# Mutating a nanobody against a Bacillota STAS domain

A leucine on one helix of the target, a STAS domain-containing protein from Bacillota, lies at the heart of the site, where the framework and CDR3 of the starting nanobody close around it. All structures and changes in binding described here come from computational prediction, and none from experiment.

Target sequence: MRMFKEGNNTFITVINNNFIVALPEEMTNETIRKIENMVTEKAYRNDINGAILNFSMVSVMDTYTYLAFVRITNVFSLMGIHTVWVGLRPGVVSGLMDLDVTVNLKIKMAMNLELGLALIDNNKY

Starting nanobody: QLQLVESGGGLVQAGGSMRLSCAASRNIISFLVGWHRQAPGKQRELVAKIRRESTKYADSVKGRFTISRDNTKNTVYLQMNSLKVEDTAVYYCAAIDFKTFRGYWGQGTQVTVSS

Predicted complex (target, then binder):
Amino acid sequence: MRMFKEGNNTFITVINNNFIVALPEEMTNETIRKIENMVTEKAYRNDINGAILNFSMVSVMDTYTYLAFVRITNVFSLMGIHTVWVGLRPGVVSGLMDLDVTVNLKIKMAMNLELGLALIDNNKY
Amino acid sequence: QLQLVESGGGLVQAGGSMRLSCAASRNIISFLVGWHRQAPGKQRELVAKIRRESTKYADSVKGRFTISRDNTKNTVYLQMNSLKVEDTAVYYCAAIDFKTFRGYWGQGTQVTVSS
Repeated sequence: MRMFKEGNNTFITVINNNFIVALPEEMTNETIRKIENMVTEKAYRNDINGAILNFSMVSVMDTYTYLAFVRITNVFSLMGIHTVWVGLRPGVVSGLMDLDVTVNLKIKMAMNLELGLALIDNNKY
Repeated sequence: QLQLVESGGGLVQAGGSMRLSCAASRNIISFLVGWHRQAPGKQRELVAKIRRESTKYADSVKGRFTISRDNTKNTVYLQMNSLKVEDTAVYYCAAIDFKTFRGYWGQGTQVTVSS
């Protein structure tokens, strides 16, 4: 098991060549850019096959934050990394639906980390 | 802004060879460049990727396909040998700029392998 940290609030765990990114409760635009740079660089350097973006601690998500993680997901797709978003709270999901944003990339989601890992292992959705 | 244009696709007999080219509108020496393919009714999959001299291949094409680059022409190639009917797909070039963390796709080129 390998871990990477961005400050005390964001860290990456590597399990079976899968990235698990634990996102903090609140993120400023500056923090989001640092996370974006760090996660993408580490994913490339560690030659991973799958990634979990874990939003379980995230209390609110605005358009800037959403689009940043969509951008990360798109870059992972270009690297051949299958990405699943896990742990989105109902209030966050409702807020995203109100924003009515669309992307070309179909994002896979799961209720929790265990189910997200199962999706990556099965490579089905 | 980066533009990627694929070329070299077409019809080829099984067992044959074909070389795809991905021409970039500007210098891509620091980029990660990959070839993806999408067969009818299937998900798009990574076939090969290259950054500088580091290469990696999907298991289904390892030993048959070779990715390479010519930095003087801003071009990345995919040499495909011992082609099989299963290799029939639209092949897409993709590039990632690690300075801006932006990704770019080409329009794709059709490869059809007949028996």

The leucine is target Leu78, with residues numbered sequentially along each chain rather than by an antibody scheme. Each step makes a mutation in the working design, the best so far, and is judged against it.

## R102G

Binder Arg102, in CDR3, has no stable contact with the target. Replacing it with glycine leaves the ranking about the same. Gly102 makes no contact either, and a new hydrogen bond from binder Gln43 to target Lys108 brings no evident benefit, so arginine stays.

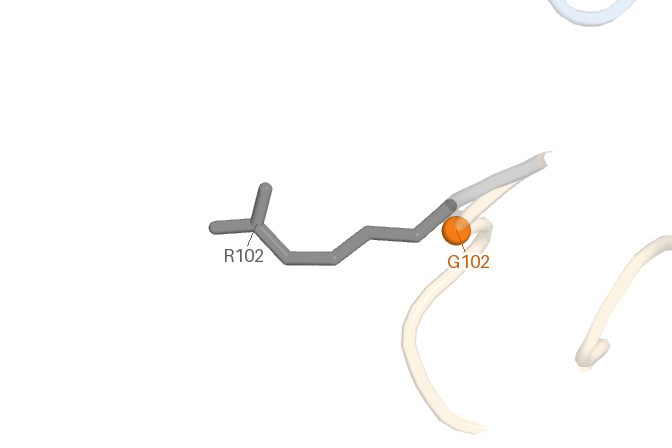
R102G is shown with the old side chain in gray and the new residue in orange; target residues, blue in close-ups, are too distant to appear here. Each close-up shows one of several predicted models, with close polar atoms joined by dashes; a bond that most other predictions lack is treated as absent in the text.

## I29V

In CDR1, binder Ile29 does not engage the target, and valine shortens it by one carbon. The predicted effect is neutral. Val29 is equally uninvolved, which probably explains the result, and isoleucine is retained.

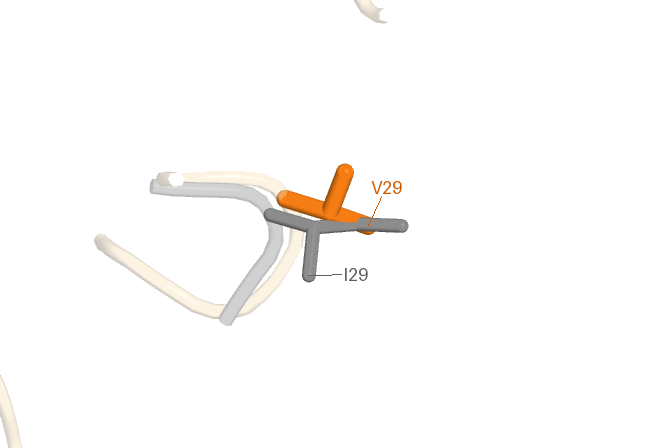
I29V is shown with no target residue near enough to draw.

## F31L

Binder Phe31, another CDR1 residue without a lasting target contact, becomes leucine. The calculation has no clear preference. Leucine also finds no partner, suggesting that the interface does not depend on a ring here. The working design is unchanged.

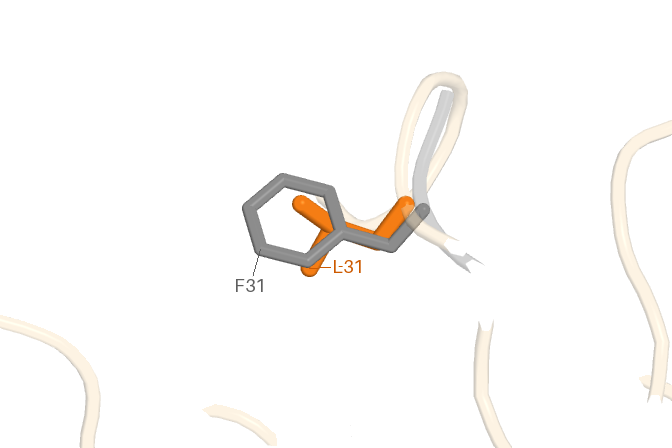
F31L appears without any nearby target residue.

## A95L

Binder Ala95 of CDR3 only grazes target Leu78 and is enlarged to leucine. The variant ranks about level with the working design and is set aside. Leu95 still only grazes Leu78, so its added bulk probably points away from the target.

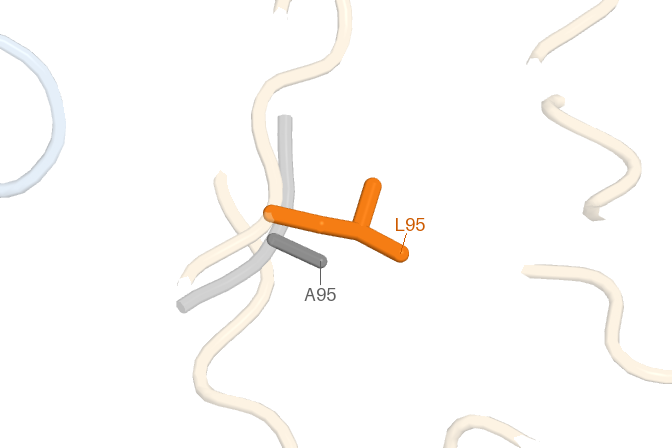
The view of A95L has no target residue within range.

## S30N

Asparagine replaces binder Ser30, which has no regular partner on the target. Predicted binding is essentially unchanged, and serine stays. The amide picks up no contact, adding to the impression that this part of CDR1 lies outside the interface.

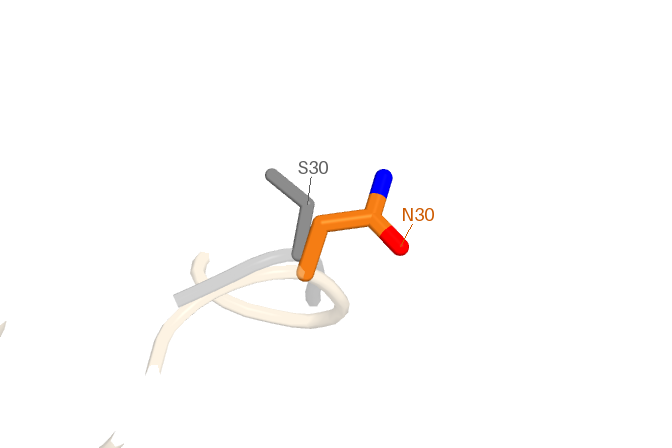
S30N is drawn with no target residue close by.

## Y104N

Binder Tyr104, at the end of CDR3, brushes target Leu78 and is changed to the smaller asparagine. This ranks better, and Y104N enters the working design.

Asn104 itself remains marginal to Leu78. Elsewhere, binder Gln43 now rests against target Asn123 and hydrogen-bonds to it, binder Trp105 reaches target Ser77, and binder His36 loses its packing against Leu78. A small resettling of the framework may underlie the gain, which the contacts of position 104 do not explain.

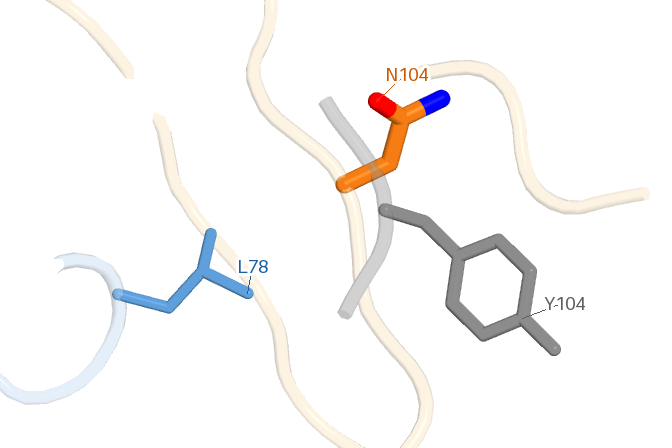
Y104N is shown beside target Leu78.

## R51L

In CDR2, binder Arg51 lies against target Tyr44. Substituting leucine has a negative predicted effect, so arginine is kept. Leu51 still contacts Tyr44, and hydrophobicity alone appears insufficient. A short, branched side chain may cover the ring less well than arginine, with its long chain and flat guanidinium group.

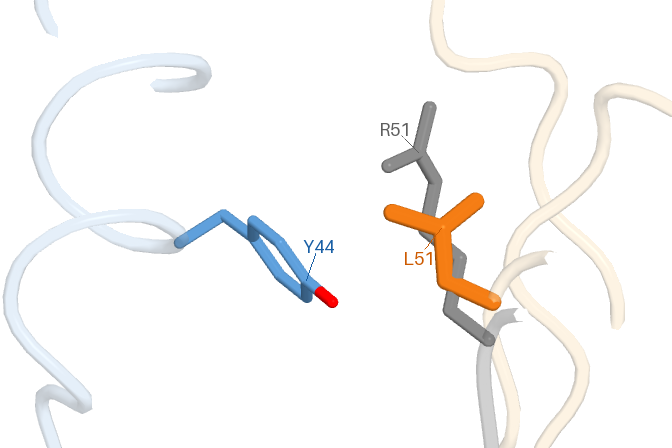
R51L is shown with target Tyr44.

## A94F

The methyl group of binder Ala94, in CDR3, sits against target Leu78. Phenylalanine in its place is strongly disfavored by the calculation and is discarded.

Phe94 still meets Leu78, but binder Gln43 leaves target Asn123, and binder Lys49 loses a salt bridge to target Asp47. Binder Arg51 gains one with target Glu41, while binder Arg102 approaches the similarly charged target Arg71. Such scattered changes suggest that the ring is too large and displaces the nanobody.

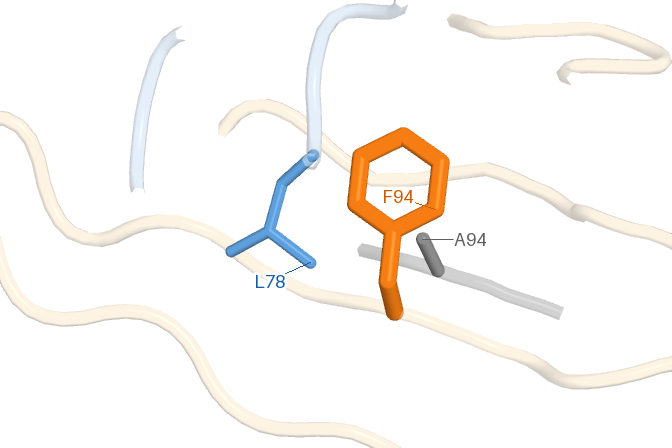
A94F is shown against target Leu78.

## R51Y

Binder Arg51, still resting on target Tyr44, is now replaced by tyrosine. Predicted binding is stronger, and R51Y joins Y104N in the working design.

Tyr51 covers both Ala43 and Tyr44 of the target loop. Binder Phe98 shifts from target Tyr44 to Thr40 and Ala43, and binder Phe101 reaches target Val39, although binder Leu32 leaves Tyr44 and the salt bridge of binder Lys49 is lost. Taken with the leucine result, this suggests that the loop suits a long side chain with a broad, flat face.

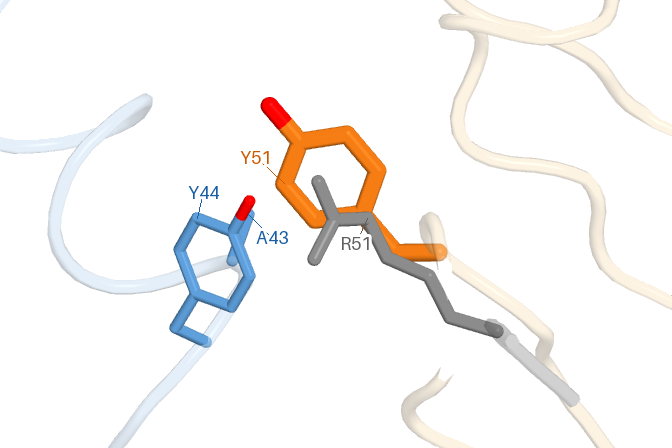
R51Y is shown with target Ala43 and Tyr44.

## F98S

The ring of binder Phe98, in CDR3, contacts target Thr40, Ala43 and Met79. With serine here the design ranks far worse, and the mutation is dropped. Ser98 holds no stable contact, binder Tyr51 loses target Ala43, and binder Phe101 moves from target Val39 and Ile72 to Thr40. The ring probably both fills a largely nonpolar patch and positions its neighbors.

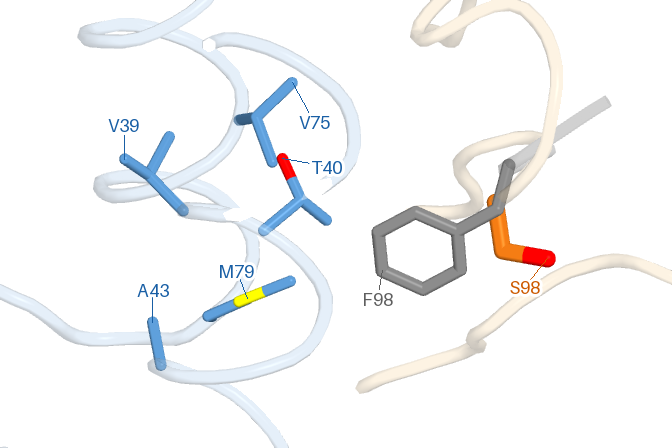
F98S is shown among target Val39, Thr40, Ala43, Val75 and Met79.

## F98Q

Glutamine, polar but longer than serine, next replaces binder Phe98 against target Thr40, Ala43 and Met79. The predicted effect is strongly negative, so phenylalanine remains. Gln98 only skims target Thr40, Tyr44 and Met79, and binder Ile96 also loses Met79. Length apparently cannot stand in for a hydrophobic ring.

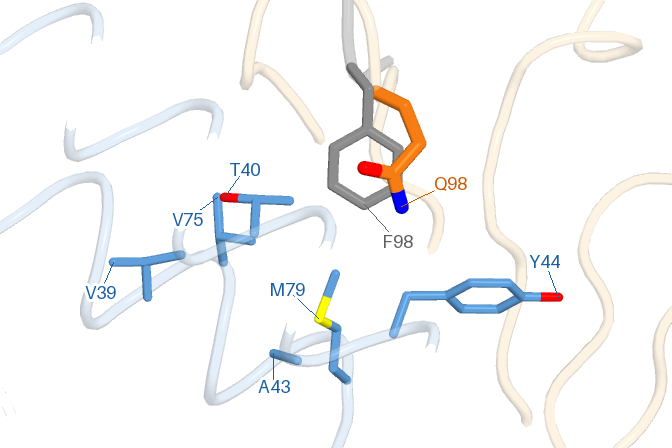
F98Q is shown with target Val39, Thr40, Ala43, Tyr44, Val75 and Met79.

## R102D

By this step binder Arg102 lies against target Arg71, despite their shared positive charge. Mutation to aspartate reverses the binder's charge at this position. Predicted binding is much weaker, and arginine is retained.

Asp102 forms no salt bridge or other lasting contact. Binder Phe101 moves onto target Arg71, binder Tyr51 and Phe98 lose target Ala43, and binder Ile96 loses target Met79. Arginines can stack, and aspartate may be too short to replace that packing. Glycine was tolerated earlier, but in a design where Arg102 had no such contact to lose.

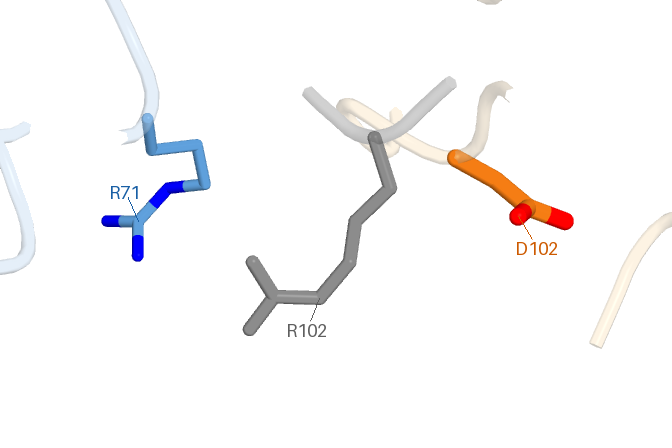
R102D is shown near target Arg71.

## A94P

Binder Ala94, in contact with target Leu78, becomes proline. The ranking hardly moves, and alanine stays. Pro94 preserves the contact, while binder Lys49 and Ser54 gain hydrogen bonds to the target backbone and binder Gln43 loses its bond to target Asn123. Unlike phenylalanine, proline seems compact enough for the space.

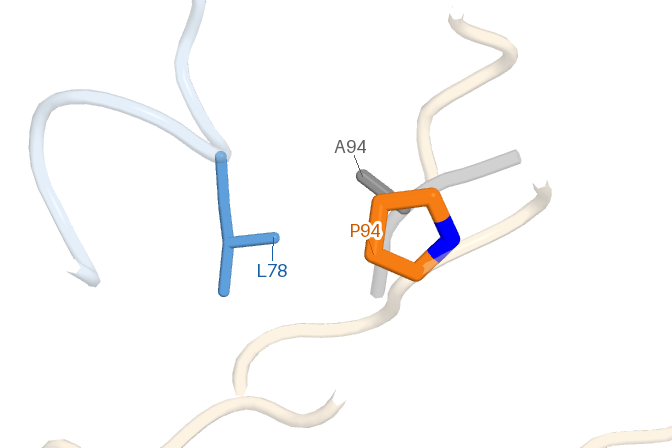
A94P is shown beside target Leu78.

## F101Y

Binder Phe101, in CDR3, nestles among the helical target residues Glu36, Val39, Ile72 and Val75. Tyrosine adds a hydroxyl to its ring. The calculation strongly disfavors the change, which is not adopted.

Tyr101 lies instead against target Asn37 and Thr40, hydrogen-bonding to Asn37, and binder Tyr51, Ile96 and Phe98 all lose contacts. Burying a hydroxyl among nonpolar side chains is costly, so the ring probably relocates to find a polar partner and disturbs its neighbors.

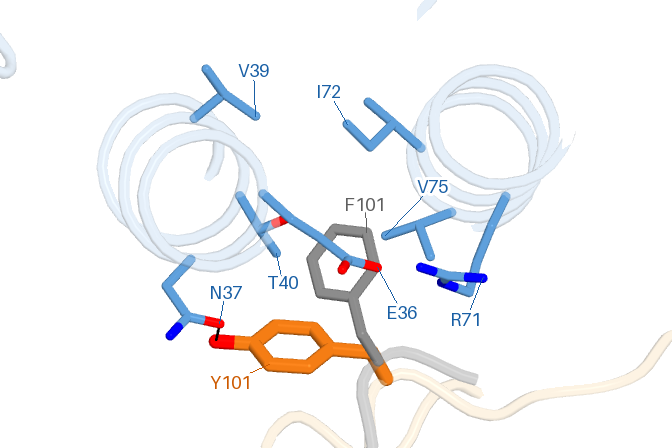
F101Y is shown with target Glu36, Asn37, Val39, Thr40, Arg71, Ile72 and Val75.

## N104F

Binder Asn104, at the fringe of target Leu78, is changed to phenylalanine. The two designs rank about equally, and asparagine is kept. Phe104 is just as peripheral. Binder Leu46, Lys49 and Ser54 gain contacts, while binder Gln43 loses its hydrogen bond to target Asn123 and binder Trp105 leaves target Ser77. Since a ring is tolerated, removal of bulk alone is unlikely to explain the earlier gain from Y104N.

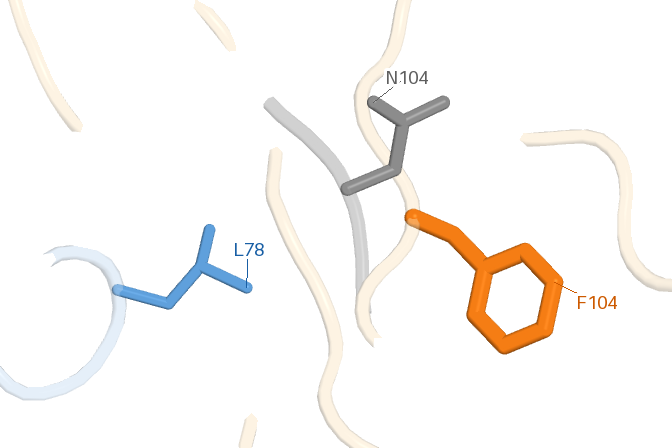
N104F is shown near target Leu78.

## L32I

Binder Leu32 of CDR1 touches target Ala43 and is exchanged for its isomer, isoleucine. The variant ranks far worse and is rejected. The prediction cannot place this nanobody reliably on the target, so no contacts are available to explain the result. Branching closer to the backbone might disturb the loop, but that is conjecture.

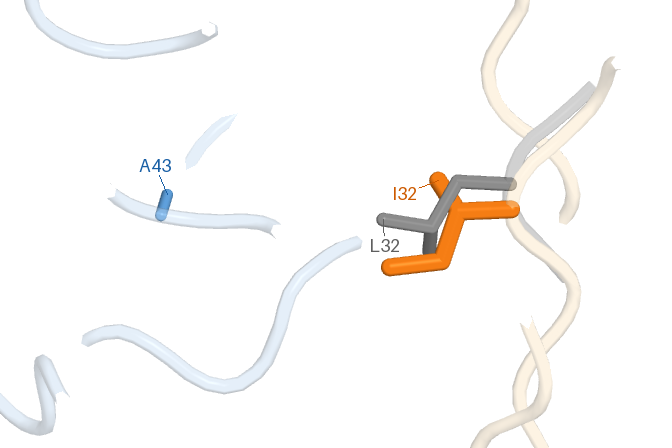
L32I is shown with target Ala43.

## K56Y

Binder Lys56, in CDR2, began with a salt bridge to target Asp47 but now scarcely reaches it. Mutation to tyrosine has a positive predicted effect, and K56Y is carried forward. Tyr56 leans on target Asn46, to which binder Lys49 gains a hydrogen bond. The ring plausibly offers this loop a firmer surface than a flexible, little-used lysine.

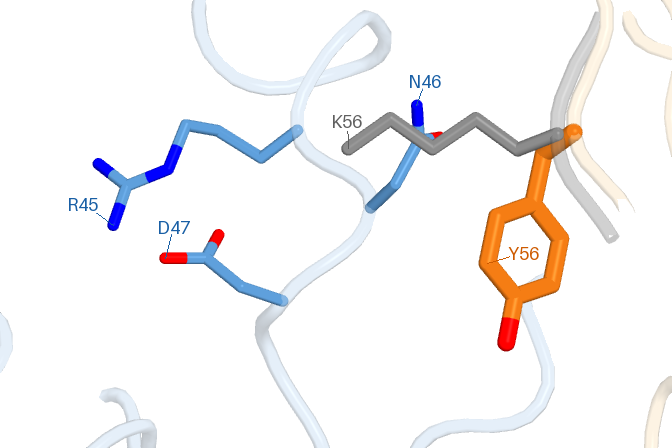
K56Y is shown alongside target Arg45, Asn46 and Asp47.

## F98T

Threonine replaces binder Phe98, whose ring still spans target Thr40, Ala43 and Met79. Far weaker binding is predicted, and the working design stands. Thr98 retains only Thr40, and binder Lys49, Tyr51 and Ser54 lose contacts with the target loop. As with serine and glutamine, a smaller, more polar residue seems unable to fill the patch.

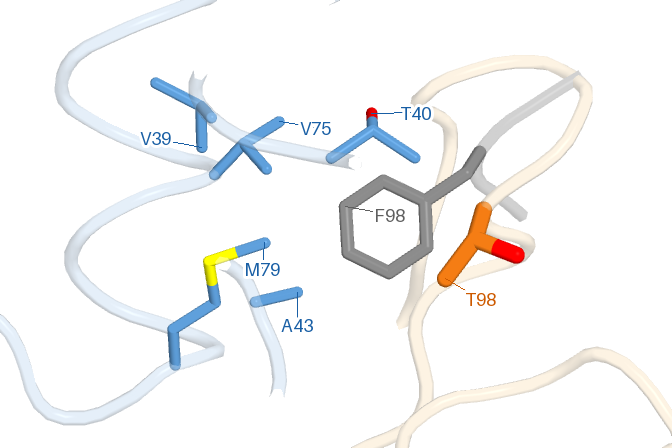
F98T is shown among target Val39, Thr40, Ala43, Val75 and Met79.

## R52Y

Binder Arg52, in CDR2, makes glancing contact with target Tyr44 and becomes tyrosine. The calculation is essentially indifferent, so arginine stays. Tyr52 engages Tyr44 no more closely, and binder Lys49 loses a hydrogen bond to the backbone of target Ala43. This position is probably too peripheral to use a ring.

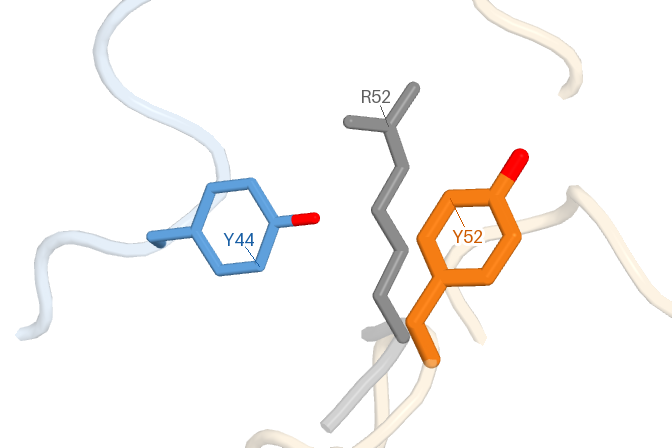
R52Y is shown near target Tyr44.

## R51Y/K56Y/Y104N

The best design overall carries R51Y/K56Y/Y104N. It ranks far better than the starting nanobody, and its interface is predicted with confidence.

Final nanobody: QLQLVESGGGLVQAGGSMRLSCAASRNIISFLVGWHRQAPGKQRELVAKIYRESTYYADSVKGRFTISRDNTKNTVYLQMNSLKVEDTAVYYCAAIDFKTFRGNWGQGTQVTVSS

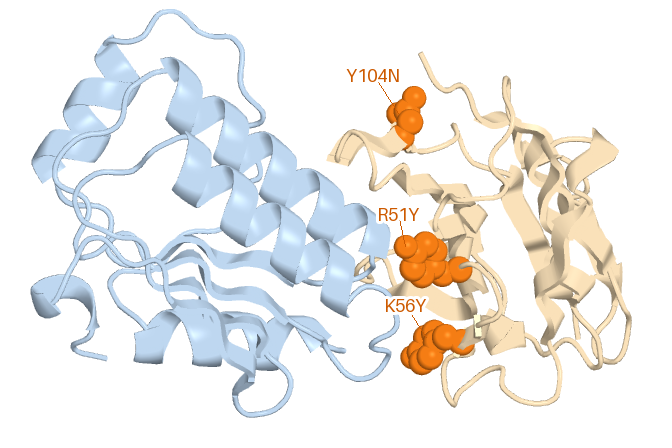
The whole final complex is shown with the target in pale blue, the binder in pale orange and the side chains that differ from the start as orange spheres.

Against the target's helices, the predictions favor a closely fitted, hydrophobic CDR3. They prefer phenylalanine at binder position 98, over target Thr40, Ala43 and Met79, and at position 101, among target Glu36, Val39, Ile72 and Val75. Target Leu78 is best met by a compact residue at binder position 94, alanine or proline. Binder His36, Ile96 and Trp105 also surround that leucine, though none was varied.

Along the target loop from Ala43 to Asn46, the predictions favor tyrosines at binder positions 51 and 56, with binder Lys49 supplying hydrogen bonds. They also support keeping binder Leu32 and Arg102, and prefer asparagine to tyrosine at position 104 for reasons that remain unclear. The substitutions tried at binder positions 29 to 31, 52 and 95 make little difference.

The changes to the binder that the predictions disfavor are polar replacements at 98, a hydroxyl on the ring at 101, a bulky ring at 94, leucine at 51, isoleucine at 32 and aspartate at 102. On this surface, they favor preserving close packing over trading it for a new hydrogen bond or a seemingly complementary charge.